Engineer: Which surface of the KTSC domain-containing protein does this antibody Fv cover?

Analyst: Two helices and the neighbouring loops and strands. Structures and binding outcomes here are all computed, not measured.

Engineer: The target sequence is: MERTAVRSSHVRSVGYAGGILEVEFHNGSVYQYRGVPVHVYTRLVSAPSKGTYLDRAVKGIYAYSRVR

The starting Fv, numbered sequentially along each chain, is: VH: EVQLQQSGAELVKAGASVKLSCPASGLTYTDSDAHWVKQRPEQGLEWIGRINPYFGITKFDPKFQGKATITADTSSNTAYLQLSSLTSEDTAVYYCARDSPLGMGYWGQGTTLTVSS VL: DIQMTQSSSSFSVSLGDRVTITCKATEDIMRLDAWYQQKPGSAPRLLISGANKLATGVPSRFSGSGSGKDYTLSITSLQTEDVATYYCQQDLKGLGTFGGGTKLEIK

Co-folded model of the target and the binder:
Amino acid sequence: MERTAVRSSHVRSVGYAGGILEVEFHNGSVYQYRGVPVHVYTRLVSAPSKGTYLDRAVKGIYAYSRVR
Amino acid sequence: EVQLQQSGAELVKAGASVKLSCPASGLTYTDSDAHWVKQRPEQGLEWIGRINPYFGITKFDPKFQGKATITADTSSNTAYLQLSSLTSEDTAVYYCARDSPLGMGYWGQGTTLTVSS
Amino acid sequence: DIQMTQSSSSFSVSLGDRVTITCKATEDIMRLDAWYQQKPGSAPRLLISGANKLATGVPSRFSGSGSGKDYTLSITSLQTEDVATYYCQQDLKGLGTFGGGTKLEIK
């Protein structure tokens, strides 16, 4: 999946395709969140704190898999 | 152009069920969740829930759990809302909407449901 | 559950007025998801995204602001076509919750 680099202390890059939000962290881990609305990806990319947005709006809400 | 052509008005007896449809055209199915929104006469908007049509994953407002079922058919690019055990409280206009990168950017014209005793 | 309160259910307004509509969440939602406009007899229309970004085709007399729990929608120089009901919406936790709506009426 193609990802866009972002400015964040925890998140290196994010991508979205087909209801999957993919997040690469600076530690090299990559997670895929399933069934995520496209506007949630838009909110994440524009969030002042992407780590905080992930914690409050994505984690624990959407099923996920670690893919790296 | 994106068009959502909702199914026609329904008059249904209390206690029955109804299934409303929202076929879409001009929209890529996999990147656009389908939402259903209720509006009672002269009342505000109530979000019922949404479905991700690729995964079939749904989310519902708790007050519609057990009342509403949302499904999607990928081959026809259609979302459905089924309402069970109808009462007069279910009399409303039901809108479908589809996600855009900015929010619920595409709306159907609404389907009027009237529940008779 | 997060609830959204629009403190005024209606405003009597005149053409050319500056109008401010408020929306308050029961907890910090970080950033309001959207404002919607609904004209009589029509479906809602996405007006403002992410608290302050105008949707495509929305005139520049509309603006949005706010953070945390408190959000506003402003209309400078009200036009006839702005007579509508305005709804805020949050979607934090994956559940879309609308405010109760604020109806503008020409006096």

What happens with heavy-chain R50N+F55Y and light-chain D28N+K93L?

Analyst: That mutant is a far poorer predicted binder. The original residues contact target Pro37, Tyr62, Ile20, Arg56 and Ile61, among others. The mutant has no reliable pose, so the cause is unclear.

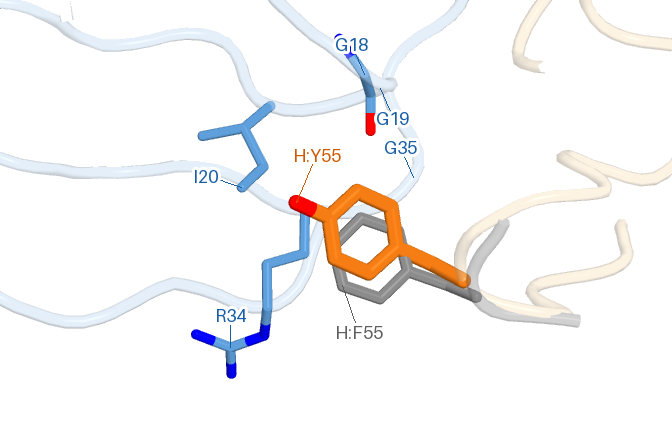
Heavy-chain F55Y overlaid on the earlier pose near target Ile20 and Arg34, with old side chain gray, new orange and target blue. In every panel, a dashed line is a polar contact in that particular model; the text counts only contacts that most of the models share.

Engineer: And heavy-chain S100T?

Analyst: It is a better predicted binder and becomes the incumbent, the best so far. Both serine and threonine only graze target Val38 and His39, so contacts don't explain the gain. Threonine's branching may steady the loop.

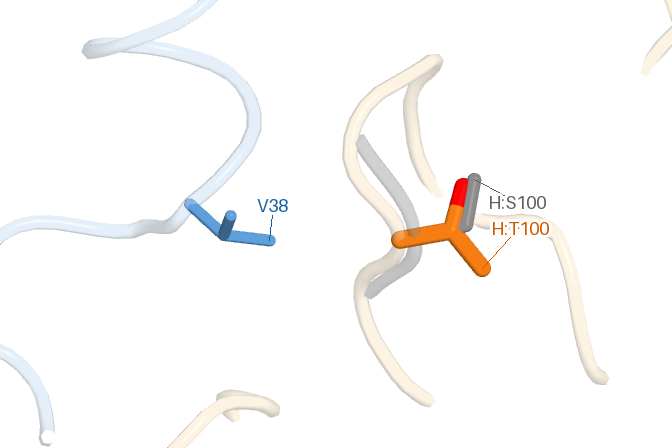
Heavy-chain S100T beside target Val38.

Engineer: What about heavy-chain G103L?

Analyst: A poorer predicted binder results. Leucine rests against target His39, which glycine only brushed, but heavy-chain Leu102 and light-chain Arg31 lose hydrogen bonds to target Arg43. The bulk may displace neighbouring loops.

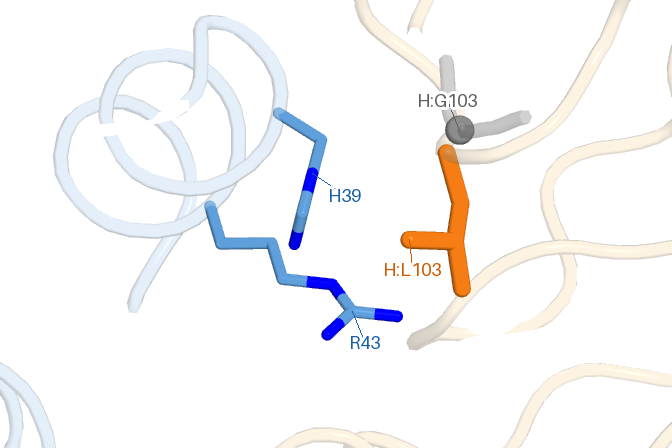
Heavy-chain G103L with target His39 and Arg43.

Engineer: How about heavy-chain D31S with light-chain R31L+L32D?

Analyst: This better predicted binder takes over as incumbent. Light-chain Asp32 forms a salt bridge with target Arg43 where leucine had no steady contact. Light-chain Asp91 also bridges to Arg43, while its neighbour Asp33 lets go. Light-chain Leu31 trades arginine's hydrogen bonds for contact with target Pro48, and heavy-chain Ser31 touches target Gly18 without the former hydrogen bond. Better charge matching around Arg43 plausibly helps, though the mutations share the credit.

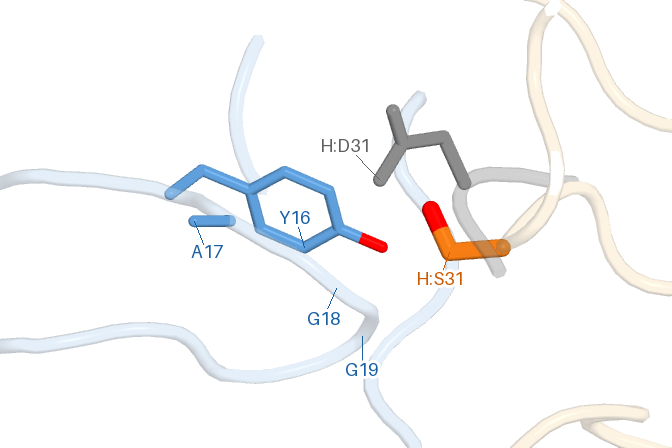
Heavy-chain D31S near target Tyr16 and Gly18.

Engineer: And heavy-chain F55I+P101N+L102N with light-chain D32Q?

Analyst: It is a much poorer predicted binder. Light-chain Gln32 hydrogen-bonds to target Arg43 but, being neutral, cannot keep the salt bridge. Heavy-chain Asn101 lacks proline's contact with target Val38 and backbone hydrogen bond to Thr42, and heavy-chain Ile55 no longer reaches target Arg34.

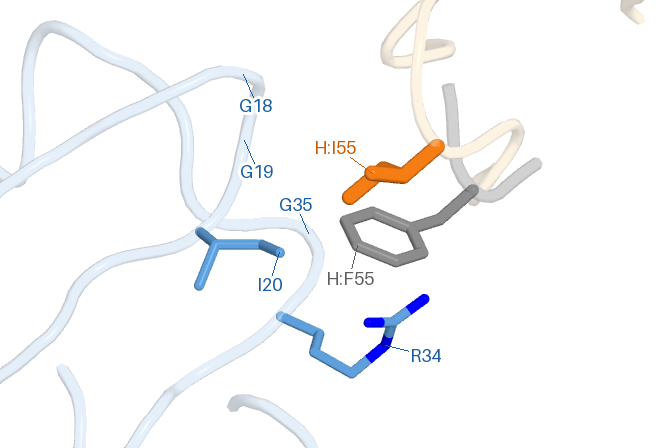
Heavy-chain F55I near target Gly19, Ile20 and Arg34.

Engineer: What does light-chain E27D do?

Analyst: It is a roughly equal predicted binder, so the incumbent stays. The shorter acid loses the salt bridge to target Arg56, suggesting that this pairing contributes little.

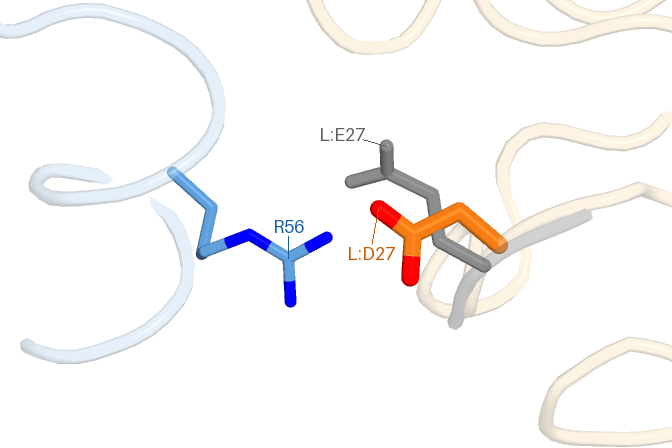
Light-chain E27D beside target Arg56.

Engineer: What about heavy-chain S31D+Y54F+P101D with light-chain D32L?

Analyst: The mutant is a far poorer predicted binder. It docks differently, with heavy-chain Asp101 meeting target His10, Ser49 and Thr52 instead of Val38 and Thr42. Light-chain Leu32 has no steady contact, so its Arg43 bridge is gone.

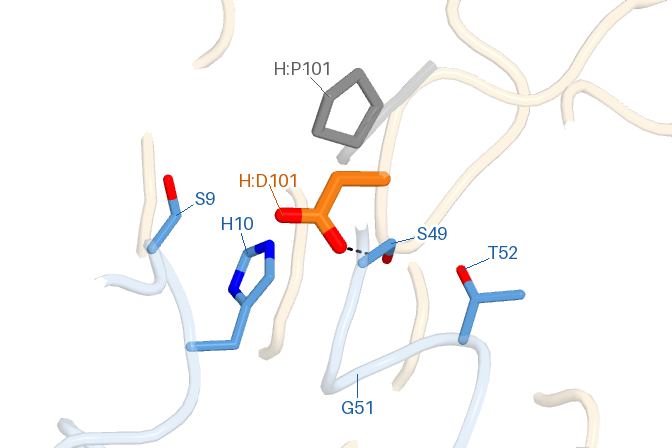
Heavy-chain P101D near target His10, Ser49 and Thr52, with the old binder overlaid on the new pose.

Engineer: And heavy-chain S31D+T100S with light-chain L31S+D32L?

Analyst: These give a much poorer predicted binder. Light-chain Leu32 touches target Arg43 and Tyr53 but offers no countercharge, and light-chain Ser31 loses target Pro48. Heavy-chain Asp99 also drops its hydrogen bonds to the backbone of target Val38 and His39.

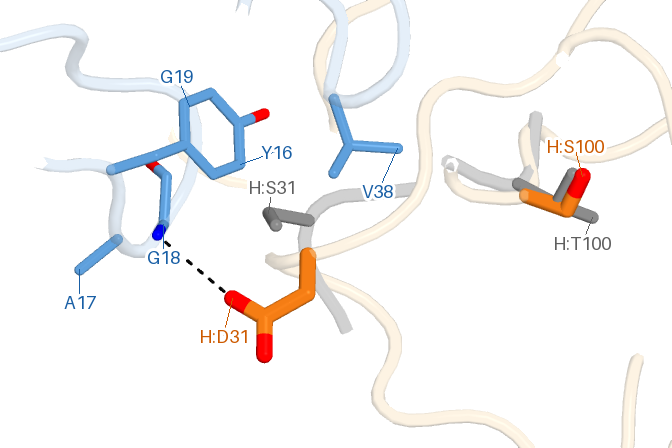
Heavy-chain S31D+T100S near target Tyr16, Gly18 and Val38.

Engineer: How does heavy-chain Y29F+Y54K+D99S with light-chain L92H fare?

Analyst: It is a better predicted binder, and the new incumbent. Heavy-chain Lys54 lies against target Gly18, which tyrosine only skimmed, and light-chain His92 contacts target Ala57 instead of Tyr53 and Arg56. Heavy-chain Ser99 gives up aspartate's hydrogen bonds to target Val38 and His39, while heavy-chain position 29 stays off the interface. New hydrogen bonds run from heavy-chain Arg50 and Leu102 and light-chain Asp91 to target Gly35, Arg43 and His39, respectively. The loops may settle better, but no mutation is isolated.

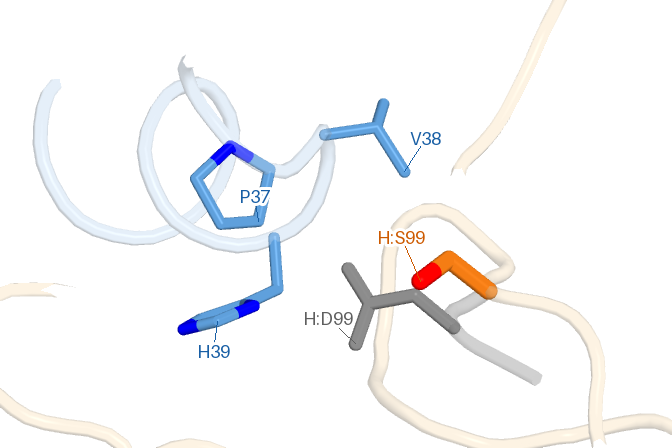
Heavy-chain D99S near target Pro37, Val38 and His39.

Engineer: What about heavy-chain D33N+L102G with light-chain L31N?

Analyst: That is a far poorer predicted binder. Heavy-chain Asn33 sits closer against target Pro37, but heavy-chain Gly102 loses the backbone hydrogen bond to target Arg43, perhaps through added flexibility. Polar light-chain Asn31 abandons target Pro48.

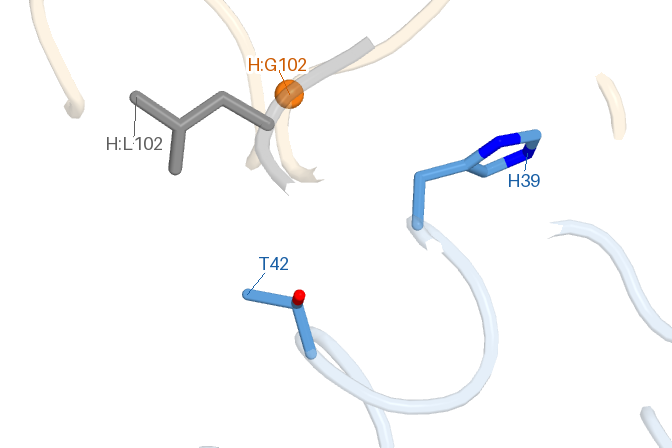
Heavy-chain L102G near target His39 and Thr42.

Engineer: And heavy-chain S31N with light-chain G50R+D91P+G94Q?

Analyst: Together they make a much poorer predicted binder. Light-chain Pro91 cannot bridge to target Arg43, and light-chain Arg50 puts a positive charge beside it, which likely repels. New hydrogen bonds from heavy-chain Asn31 to target Gly18 and light-chain Gln94 to target Ile61 apparently don't compensate.

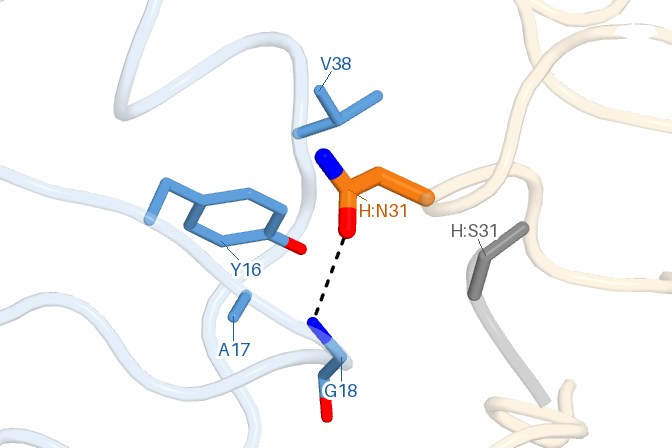
Heavy-chain S31N near target Tyr16 and Gly18.

Engineer: How about heavy-chain D33T+S99G+L102P with light-chain S49P?

Analyst: The result is a far poorer predicted binder. No dependable pose emerges. Both prolines replace residues that hydrogen-bonded to target Arg43 and might distort the backbone, but that is conjecture.

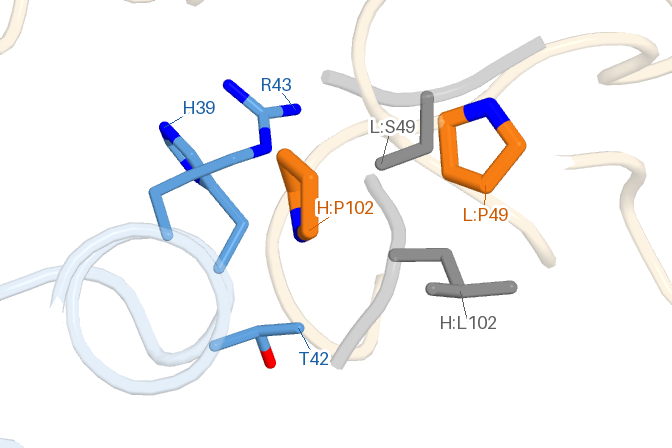
Heavy-chain L102P and light-chain S49P overlaid on the earlier pose near target His39, Thr42 and Arg43.

Engineer: What about heavy-chain F29Y+T100S with light-chain M30F+D32L?

Analyst: It is a much poorer predicted binder. Light-chain Phe30 keeps methionine's contacts with target Thr52, Tyr53 and Arg56 and adds Ala57. Light-chain Leu32, however, loses both the bridge to target Arg43 and the hydrogen bond to Tyr53.

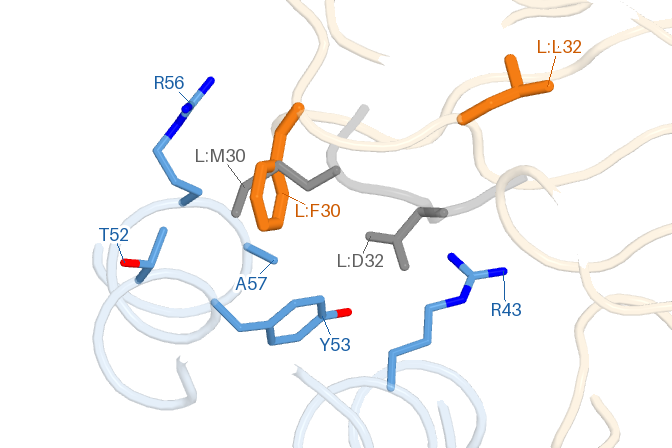
Light-chain M30F+D32L near target Arg43, Tyr53 and Arg56.

Engineer: And heavy-chain T100S with light-chain D32L+K93Y?

Analyst: This mutant is a far poorer predicted binder. Light-chain Leu32 hardly reaches target Arg43, and light-chain Tyr93 loosens lysine's contact with target Ile61. As in the previous mutant, light-chain Asp33 picks up a bridge to Arg43, seemingly an inadequate substitute.

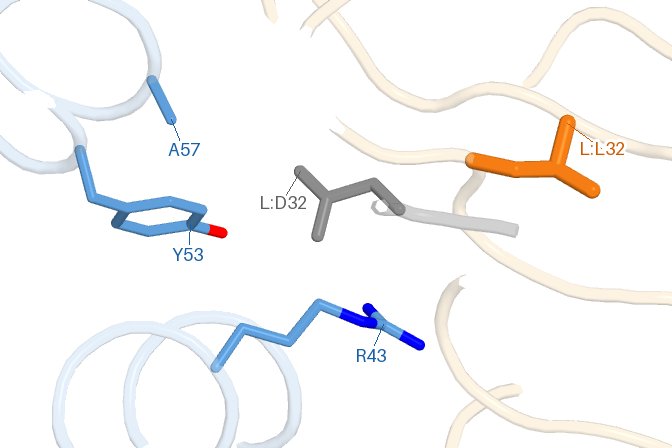
Light-chain D32L near target Arg43, Tyr53 and Ala57.

Engineer: What comes of heavy-chain N52V+F55L with light-chain S49T+G50P?

Analyst: A poorer predicted binder. Heavy-chain Val52 gains target Gly35, while heavy-chain Leu55 shifts from target Ile20 to Gly19. Light-chain Pro50 presses against target Arg43, which loses its hydrogen bond from light-chain position 49 and its bridge from light-chain Asp91. Nonpolar contact probably serves this arginine less well.

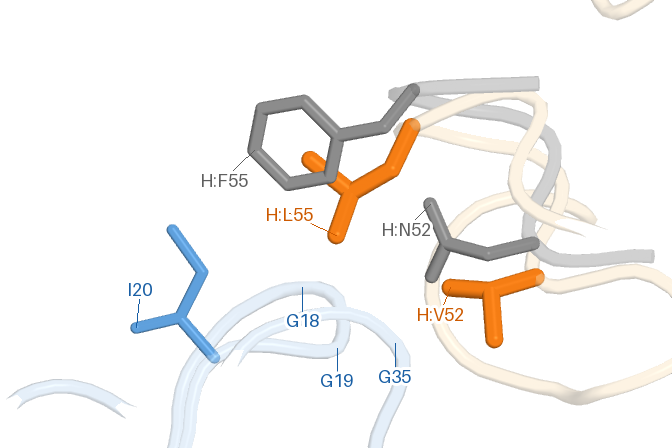
Heavy-chain N52V+F55L near target Gly19, Ile20 and Gly35.

Engineer: And heavy-chain P101Q+L102Y with light-chain M30E?

Analyst: That makes a much poorer predicted binder. Its placement is too uncertain to read. The heavy-chain pair had held target Val38, Thr42 and Arg43, and glutamate may suit the target Tyr53 patch less than methionine does.

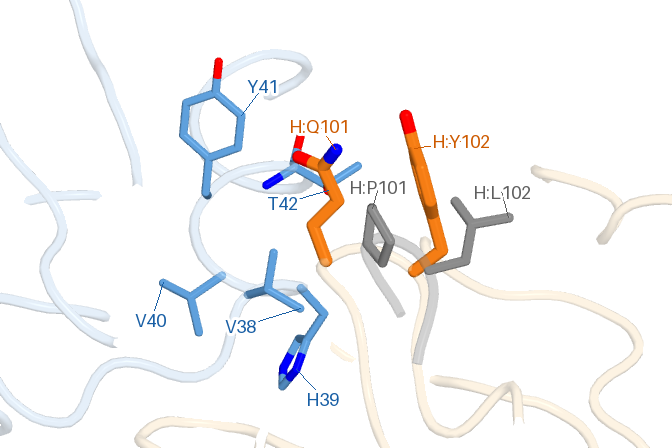
Heavy-chain P101Q+L102Y overlaid on the earlier pose near target Val38, His39 and Thr42.

Engineer: How about heavy-chain S31A+F55I with light-chain D32R+K93R?

Analyst: It is a far poorer predicted binder. Light-chain Arg32 would face target Arg43 with like charge where aspartate formed a bridge, but without a trustworthy pose, repulsion is only an inference.

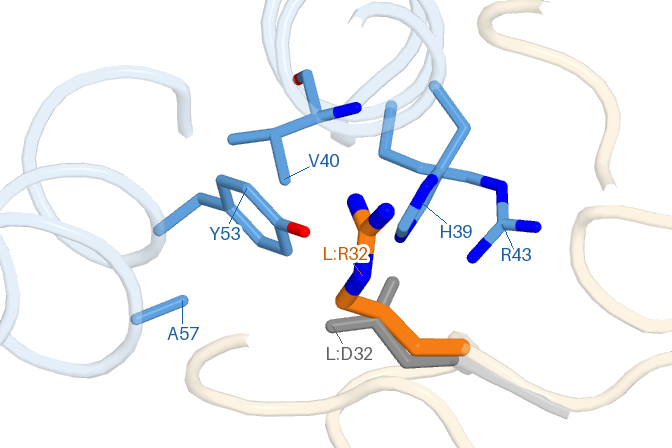
Light-chain D32R overlaid on the earlier pose near target Arg43 and Tyr53.

Engineer: And light-chain D32F?

Analyst: This single mutation gives a far poorer predicted binder. The ring nestles among target His39, Val40, Arg43, Tyr53 and Ala57, yet the salt bridge and Tyr53 hydrogen bond vanish. Heavy-chain Pro101 and Leu102 lose their backbone hydrogen bonds too. The site appears to need a compact acid more than broad contact.

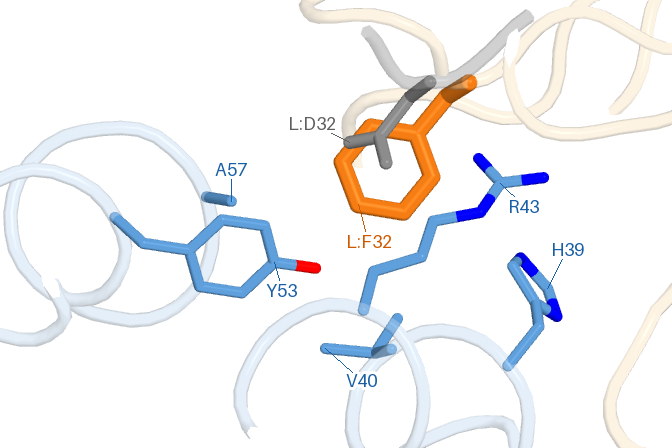
Light-chain D32F among target His39, Val40, Arg43, Tyr53 and Ala57.

Engineer: Which design is best overall?

Analyst: The incumbent, carrying heavy-chain Y29F+D31S+Y54K+D99S+S100T and light-chain R31L+L32D+L92H, is a far better predicted binder than the start, with a confidently modelled interface.

Its sequence is: VH: EVQLQQSGAELVKAGASVKLSCPASGLTFTSSDAHWVKQRPEQGLEWIGRINPKFGITKFDPKFQGKATITADTSSNTAYLQLSSLTSEDTAVYYCARSTPLGMGYWGQGTTLTVSS VL: DIQMTQSSSSFSVSLGDRVTITCKATEDIMLDDAWYQQKPGSAPRLLISGANKLATGVPSRFSGSGSGKDYTLSITSLQTEDVATYYCQQDHKGLGTFGGGTKLEIK

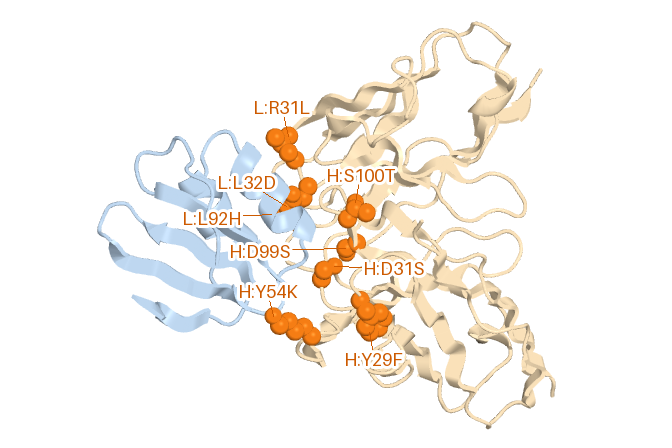
The final complex, with target pale blue, binder pale orange and side chains that differ from the start as orange spheres.

Engineer: What does this target want from a binder?

Analyst: The predictions favor acidic and polar partners around target Arg43: light-chain Asp32, Asp91 and Ser49, plus the backbone of heavy-chain Leu102. Asp32, which also hydrogen-bonds to target Tyr53, has the clearest support.

Around that centre, they favor nonpolar contact from light-chain Met30 on target Tyr53, light-chain Leu31 on Pro48, heavy-chain Pro101 on Val38 and heavy-chain Phe55 on Ile20, though these were changed only in combinations. In the heavy-chain loop beside target His39, threonine beats serine at 100 and glycine beats leucine at 103.

They disfavor positive charge beside Arg43, replacing its acidic partners, and added bulk that costs the heavy-chain loop its backbone hydrogen bonds.